Reworking a nanobody loop by loop against a chitinase domain-containing protein

A tyrosine in a loop of the target gives this site its character: a broad aromatic ring with a polar edge, close to two glutamines that can form hydrogen bonds. Beyond it lies helical surface, where leucines and an isoleucine sit among glutamates, a histidine and an arginine. The target is chitinase domain-containing protein 1 from Strongyloidea, and the binder is a nanobody, which reaches the site with its three variable loops. Every structure and every change in binding described here is computed by a model; none has been measured.

Target sequence: MVQTGGETVEMLLEMLLSWGHAFRKQNLQIILPVGPPLGPDNRPTGMFTTGHFLILSQNIDYIQIMTYDYSVGDKQGVAPYDWVERSVEAVISRAKDYSGQLMVGINHYGYEYSSKSIQALNFDKYLELLKKDENKLEWDPNSKEHYLVTGSSKVYYPSLTSIEMRLNIARKYKTGAAIWDFGQGLNYFTQLL

Starting nanobody: QVQLQESGGGLVQAGGSLRLSCAASGRTLRVNLRGWFRQAPGKEREFVAAINLLLGNTKYVDSVKGRFTISRDNSKNTVYLEMNSLKPEDTAVYYCGAGRLVLSGLSEEDYYDYWGQGTQVTVSS

Residues are numbered sequentially along each chain, not by an antibody scheme. In the starting model, the first loop places Leu29 and Arg30 on target Tyr98, with Arg30 also touching target Gln58 and Gln101, while Asn32 hydrogen-bonds to Gln58. From the second loop, binder Leu54 and Leu55 cover target Leu54 and Ile55. The third loop does the rest, from Arg100 beside target Arg24 to Tyr111 on target His21. Each round applies two edits to the working design, which changes only when the new version ranks better.

The first round makes Leu29→Lys/Leu101→Asn. The pair ranks far worse, and the working design stays as it is. Leu29, in the first loop, packs on target Tyr98; Leu101, in the third, packs on target Gln58 while its backbone hydrogen-bonds to Asn59. The model finds no reliable placement for the edited nanobody, so its new contacts cannot be read. A likely reason is that both edits put polar groups where greasy side chains had been packing.

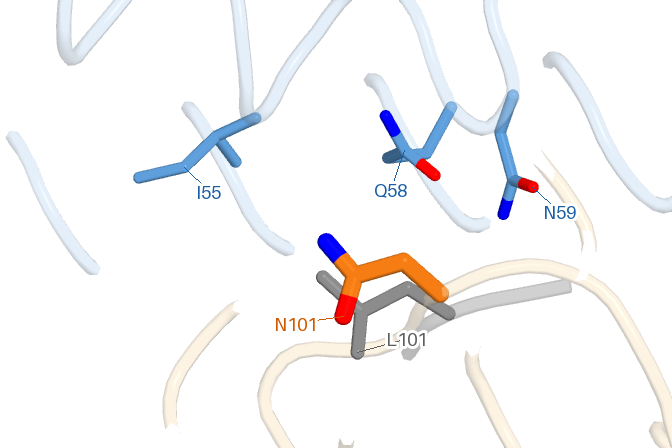
Leu101→Asn in close-up, with the old side chain gray, the new one orange and target residues Ile55, Gln58 and Asn59 blue. In every panel, a dashed line is a polar contact in that particular model; the discussion ignores those that don't recur across predictions.

Next come two more third-loop edits, Ser104→Gly/Tyr111→Ile. The calculation strongly disfavors them, and they are dropped. Ser104 hydrogen-bonds to target Glu14, and Tyr111 lays its ring on target His21. Neither replacement can be placed with confidence. Glycine has no side chain to offer Glu14, which probably contributes, though the cost of each edit cannot be separated.

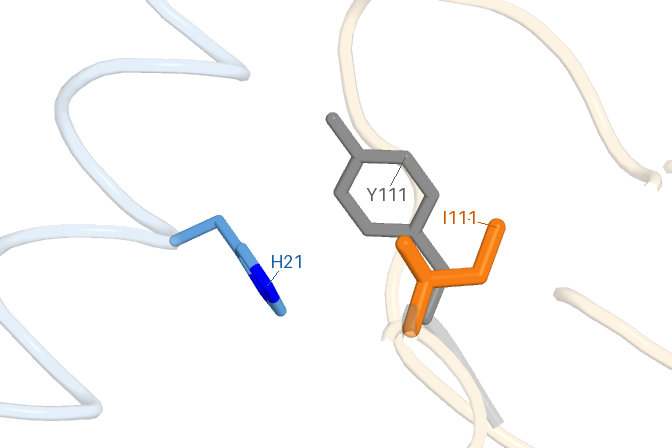
Tyr111→Ile in close-up, beside target His21.

Leu55→Phe/Asp110→Asn follows, and it ranks worse, though by less than the earlier pairs. The working design is kept. Leu55, in the second loop, packs on target Ile55, and Asp110, late in the third, hydrogen-bonds to target His21. The model is unsure where the edited loops go. Phenylalanine is bulkier than leucine and may not fit as well against Ile55, but the loss could equally come from position 110.

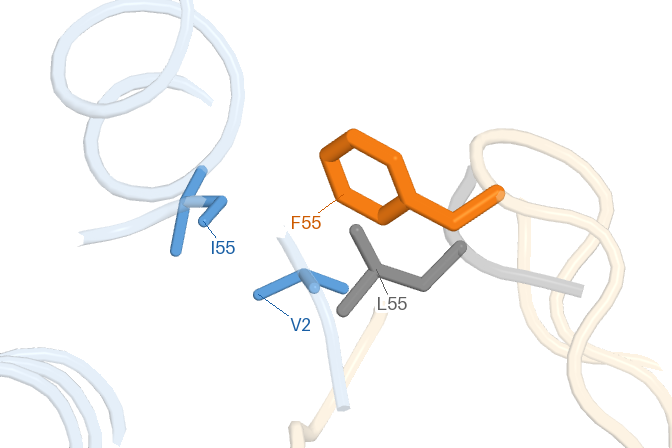
Leu55→Phe in close-up, near target Val2 and Ile55.

With Arg30→Gln/Tyr111→Gly, binding is expected to be hurt badly, so neither edit is carried forward. Arg30 spans target Gln58, Tyr98 and Gln101, and Tyr111 again supplies the ring on His21. No trustworthy pose emerges for the pair. The plainest inference concerns position 111, where glycine removes the whole aromatic side chain. What glutamine does at position 30 remains open.

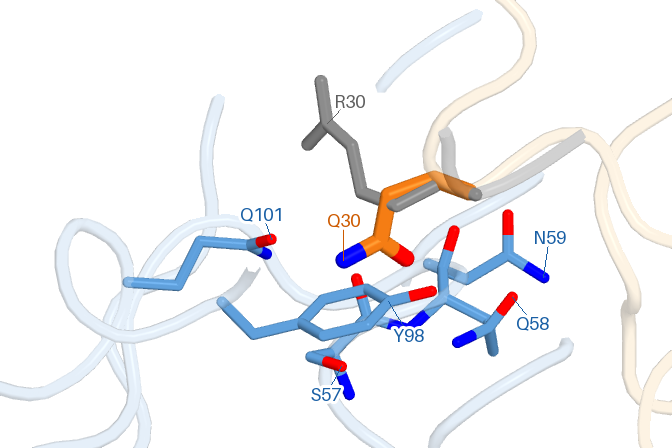
Arg30→Gln laid onto the earlier design's pose, with target residues Ser57, Gln58, Asn59, Tyr98 and Gln101.

The fifth round tries Arg30→Asn/Arg100→Lys, another pair that ranks far worse and is set aside. Arg100 packs on target Arg24 despite the like charges, and lysine would keep that positive charge. Asparagine, however, is much shorter than arginine and probably cannot cover the same three target residues from position 30. Since the computed pose is uncertain, that remains an inference, and lysine may share the blame.

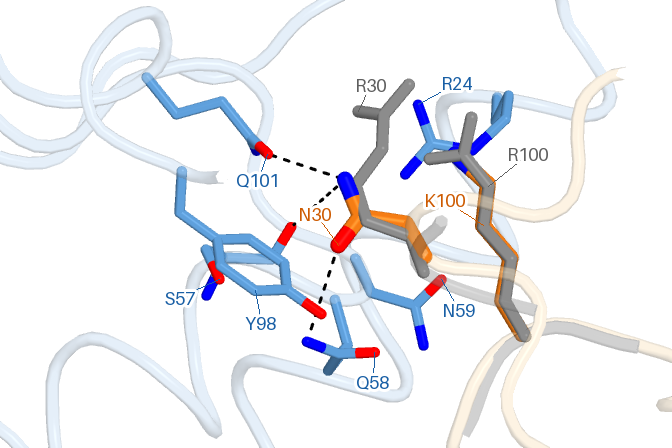
Arg30→Asn and Arg100→Lys in close-up, with target residues Arg24, Gln58, Tyr98 and Gln101 among those drawn.

Asn32→Phe/Leu54→Val is disfavored by a wide margin, and the working design is unchanged. Asn32 hydrogen-bonds to target Gln58 from the first loop, while binder Leu54 packs on target Leu54, Ile55 and Gln58 from the second. The edited version has no dependable placement. Phenylalanine's side chain cannot form the hydrogen bond that asparagine makes, a probable part of the loss, while valine's share is unknown.

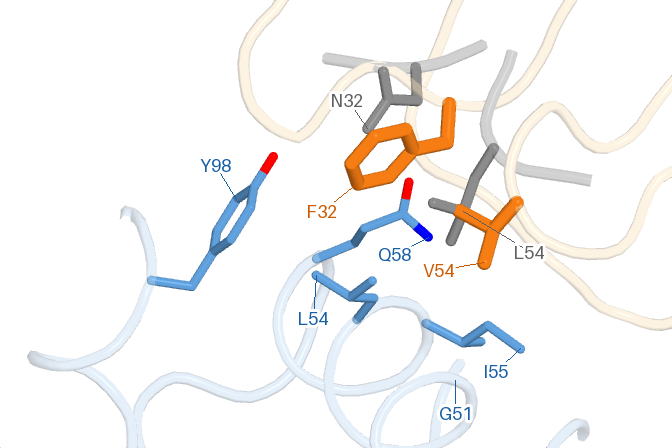
Asn32→Phe and Leu54→Val in close-up, with target residues Leu54, Ile55, Gln58 and Tyr98 among those drawn.

Histidine goes into both arginine positions in Arg30→His/Arg100→His. This too ranks far worse and is not kept. Arg30 covers the Tyr98 patch, and Arg100 lies against target Arg24. Weakening the positive charge beside Arg24 might seem helpful, yet the prediction goes the other way. The old contacts don't explain why, and the new ones are too uncertain to consult.

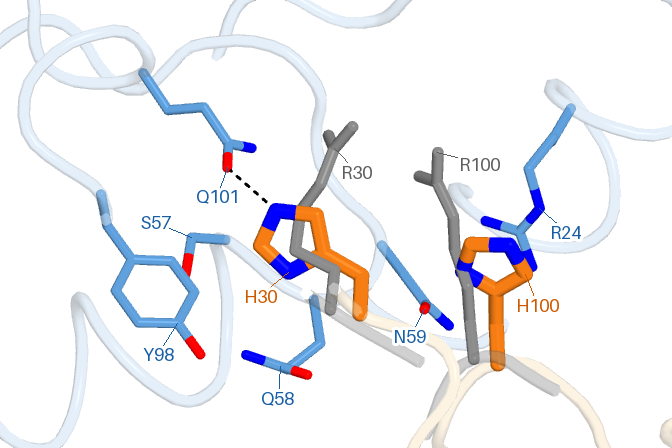
Arg30→His and Arg100→His in close-up, with target residues Arg24, Gln58, Tyr98 and Gln101 among those drawn.

Arg100→Asp/Leu103→Asp brings two negative charges into the third loop. The calculation heavily disfavors it, and the working design stands. Leu103 packs on target Leu13, Glu14 and Leu17, a largely greasy patch with an acid at its side. An aspartate there would probably lose the greasy packing and meet the like charge of Glu14. The model cannot settle on a pose, and the two aspartates are not tested apart.

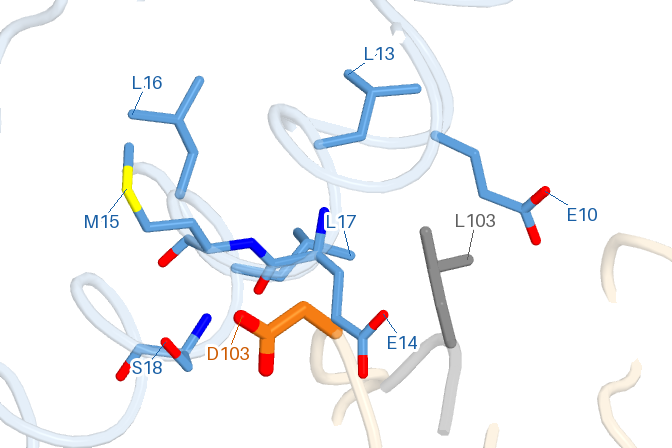
Leu103→Asp laid onto the earlier design's pose, with target residues Glu10, Leu13, Glu14 and Leu17 among those drawn.

For Leu54→Asp/Leu103→Ile, the prediction is again far worse, and both edits are discarded. Binder Leu54 sits on target Leu54 and Ile55, so a charged aspartate is a poor chemical match for that surface. This is the likelier culprit, since isoleucine at 103 stays greasy. Even so, no confident model exists to show how either one behaves.

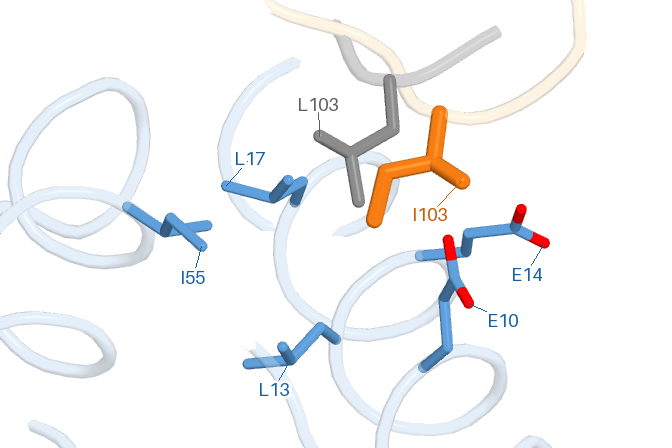
Leu103→Ile in close-up, with target residues Glu10, Leu13, Glu14, Leu17 and Ile55.

The tenth round, Leu54→Ala/Leu101→Phe, is expected to hurt greatly, and the working design remains in place. Alanine probably leaves too little side chain to cover target Leu54, Ile55 and Gln58. Phenylalanine, meanwhile, takes over from the leucine that packs on Gln58. The interface cannot be modelled reliably with both present, so the effect of the larger ring is unresolved.

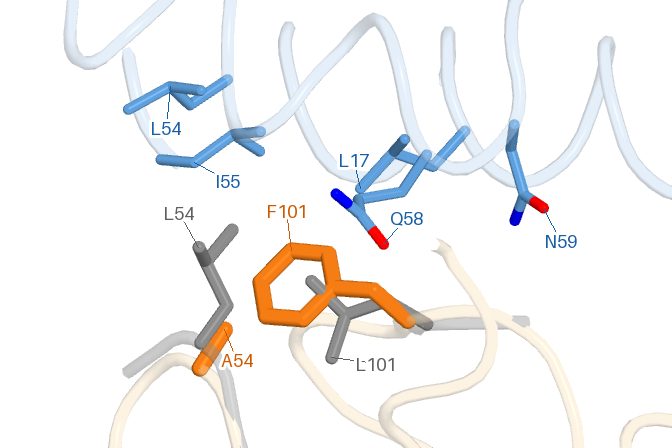
Leu54→Ala and Leu101→Phe in close-up, with target residues Leu17, Leu54, Ile55, Gln58 and Asn59.

Leu101→Met/Ser104→Phe ranks better, and both edits enter the working design. Met101 still packs on target Gln58 and keeps its backbone hydrogen bond to Asn59, while adding contact with Ile55. Phe104 gives up the serine's side-chain hydrogen bond to Glu14 but packs on Glu10 and Glu14, and its backbone now bonds to Glu14. The backbones of Leu103 and Gly105 do the same. Leu103 gains Glu10 and loses Leu17, and binder Leu54 and Leu55 let go of Ile55. The larger side chains probably help by covering more surface, though the pair's credit cannot be divided.

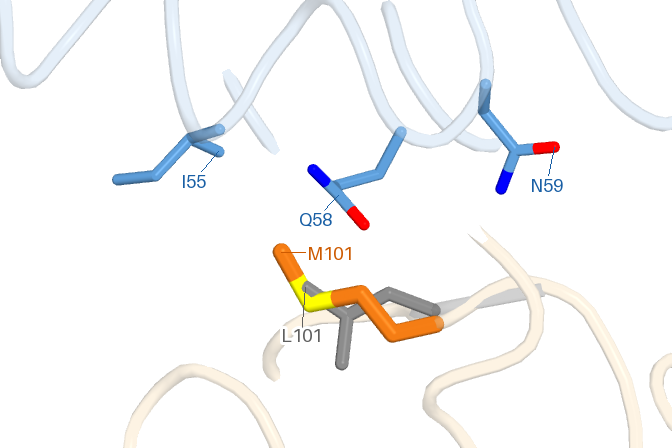
Leu101→Met in close-up, with target residues Ile55, Gln58 and Asn59.

On this new base, Arg30→Lys/Leu103→Val ranks far worse and is rejected. Arg30 now also hydrogen-bonds to target Gln101, and Leu103 packs on Glu10, Leu13 and Glu14. Valine is shorter than leucine, so it probably fills that patch less well. Lysine keeps the charge at position 30, but its own effect is hidden, because the pose is not dependable.

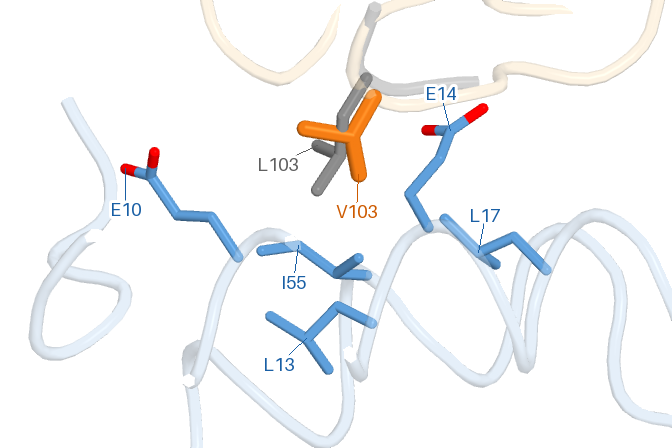
Leu103→Val in close-up, with target residues Glu10, Leu13, Glu14, Leu17 and Ile55.

Arg100→Lys/Phe104→Trp is also strongly disfavored, leaving the working design untouched. Arg100 packs on target Arg24 and Asn59; Phe104 lies on Glu10 and Glu14. Tryptophan keeps the aromatic character but is larger, and it may not fit where phenylalanine does. The model offers no firm placement to check this, and lysine at 100 could be just as costly.

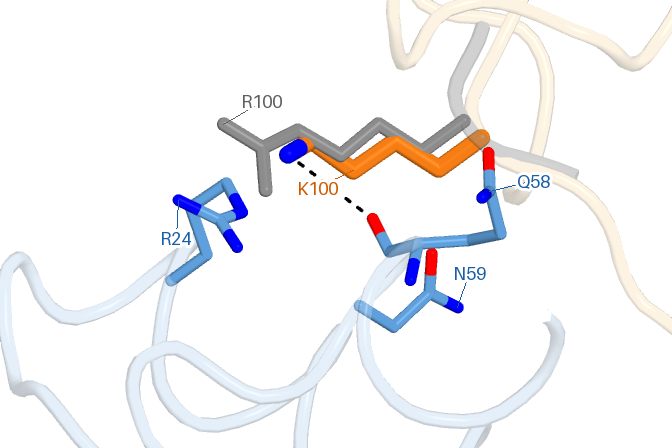
Arg100→Lys in close-up, with target residues Arg24, Gln58 and Asn59.

Arg30→His/Leu54→Ile is favored by the calculation, and the working design takes on both. His30 keeps every contact of the arginine: Gln58, Tyr98, Gln101 and the hydrogen bond to Gln101. Ile54 likewise still packs on target Leu54 and Gln58. Elsewhere, the Leu29 backbone gains a hydrogen bond to Tyr98, and the Arg100 side chain gains one to the backbone of Gln58. Three backbone bonds disappear, from Met101 to Asn59, Gly105 to Glu14 and Asp110 to His21. Histidine is both aromatic and polar, which may suit a tyrosine beside glutamines, but the mixed contacts do not fully explain the gain.

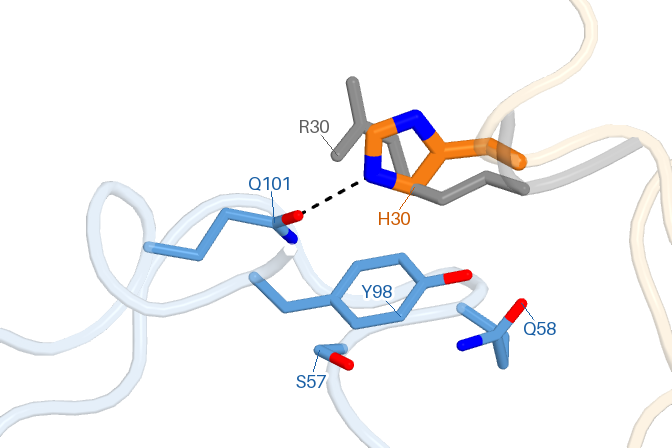
Arg30→His in close-up, with target residues Ser57, Gln58, Tyr98 and Gln101.

Leu103→Tyr/Asp110→Pro ranks far worse, so neither edit is retained. Leu103 packs on target Glu10, Leu13, Glu14 and Ile55, with a backbone hydrogen bond to Glu14, whereas Asp110 now makes only marginal contact with Lys25. Tyrosine is larger than leucine and carries a polar hydroxyl, a probable mismatch for the greasy part of this patch. No clear pose is predicted, and proline may add to the harm.

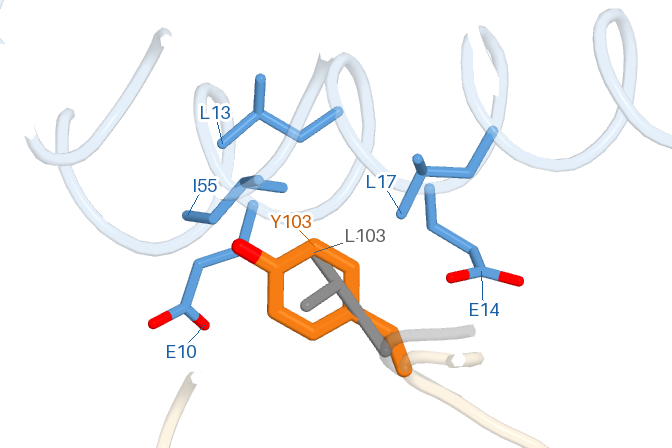
Leu103→Tyr in close-up, with target residues Glu10, Leu13, Glu14, Leu17 and Ile55.

The best design overall is therefore the one carrying His30, Ile54, Met101 and Phe104. It ranks far better than the starting nanobody, with moderate confidence in its predicted interface.

Final nanobody: QVQLQESGGGLVQAGGSLRLSCAASGRTLHVNLRGWFRQAPGKEREFVAAINLILGNTKYVDSVKGRFTISRDNSKNTVYLEMNSLKPEDTAVYYCGAGRMVLFGLSEEDYYDYWGQGTQVTVSS

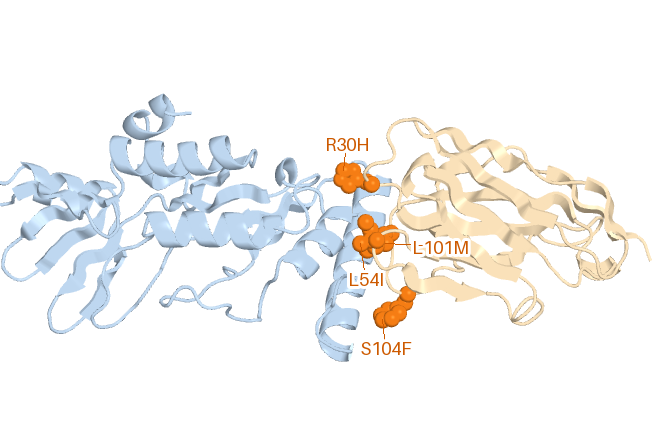
The whole final complex, with the target pale blue, the binder pale orange and the side chains that differ from the start shown as orange spheres.

What does this target want from a binder? The predictions favor a greasy, well-filled center with polar contacts around it. At position 103, leucine is the choice to keep: aspartate, isoleucine, valine and tyrosine all appear in pairs that rank far worse. Position 104 favors phenylalanine over the target's Glu10 and Glu14, while pairs with glycine or tryptophan fare badly. Methionine suits 101, where asparagine and phenylalanine both sit in losing pairs. At 54, leucine or isoleucine covers target Leu54, and valine, alanine and aspartate are best avoided.

Around Tyr98, the predictions favor a side chain at 30 that can both pack and hydrogen-bond. Histidine does so beside Ile54, though it fails when Arg100 is also replaced. Arg100 itself looks worth keeping despite its like-charged neighbor, since lysine, histidine and aspartate there all come with large losses. Tyr111 on His21, Asn32 on Gln58 and Leu29 on Tyr98 also seem best left alone, and Leu55 probably too. Because every round pairs two edits, these are leanings for each position, not isolated effects.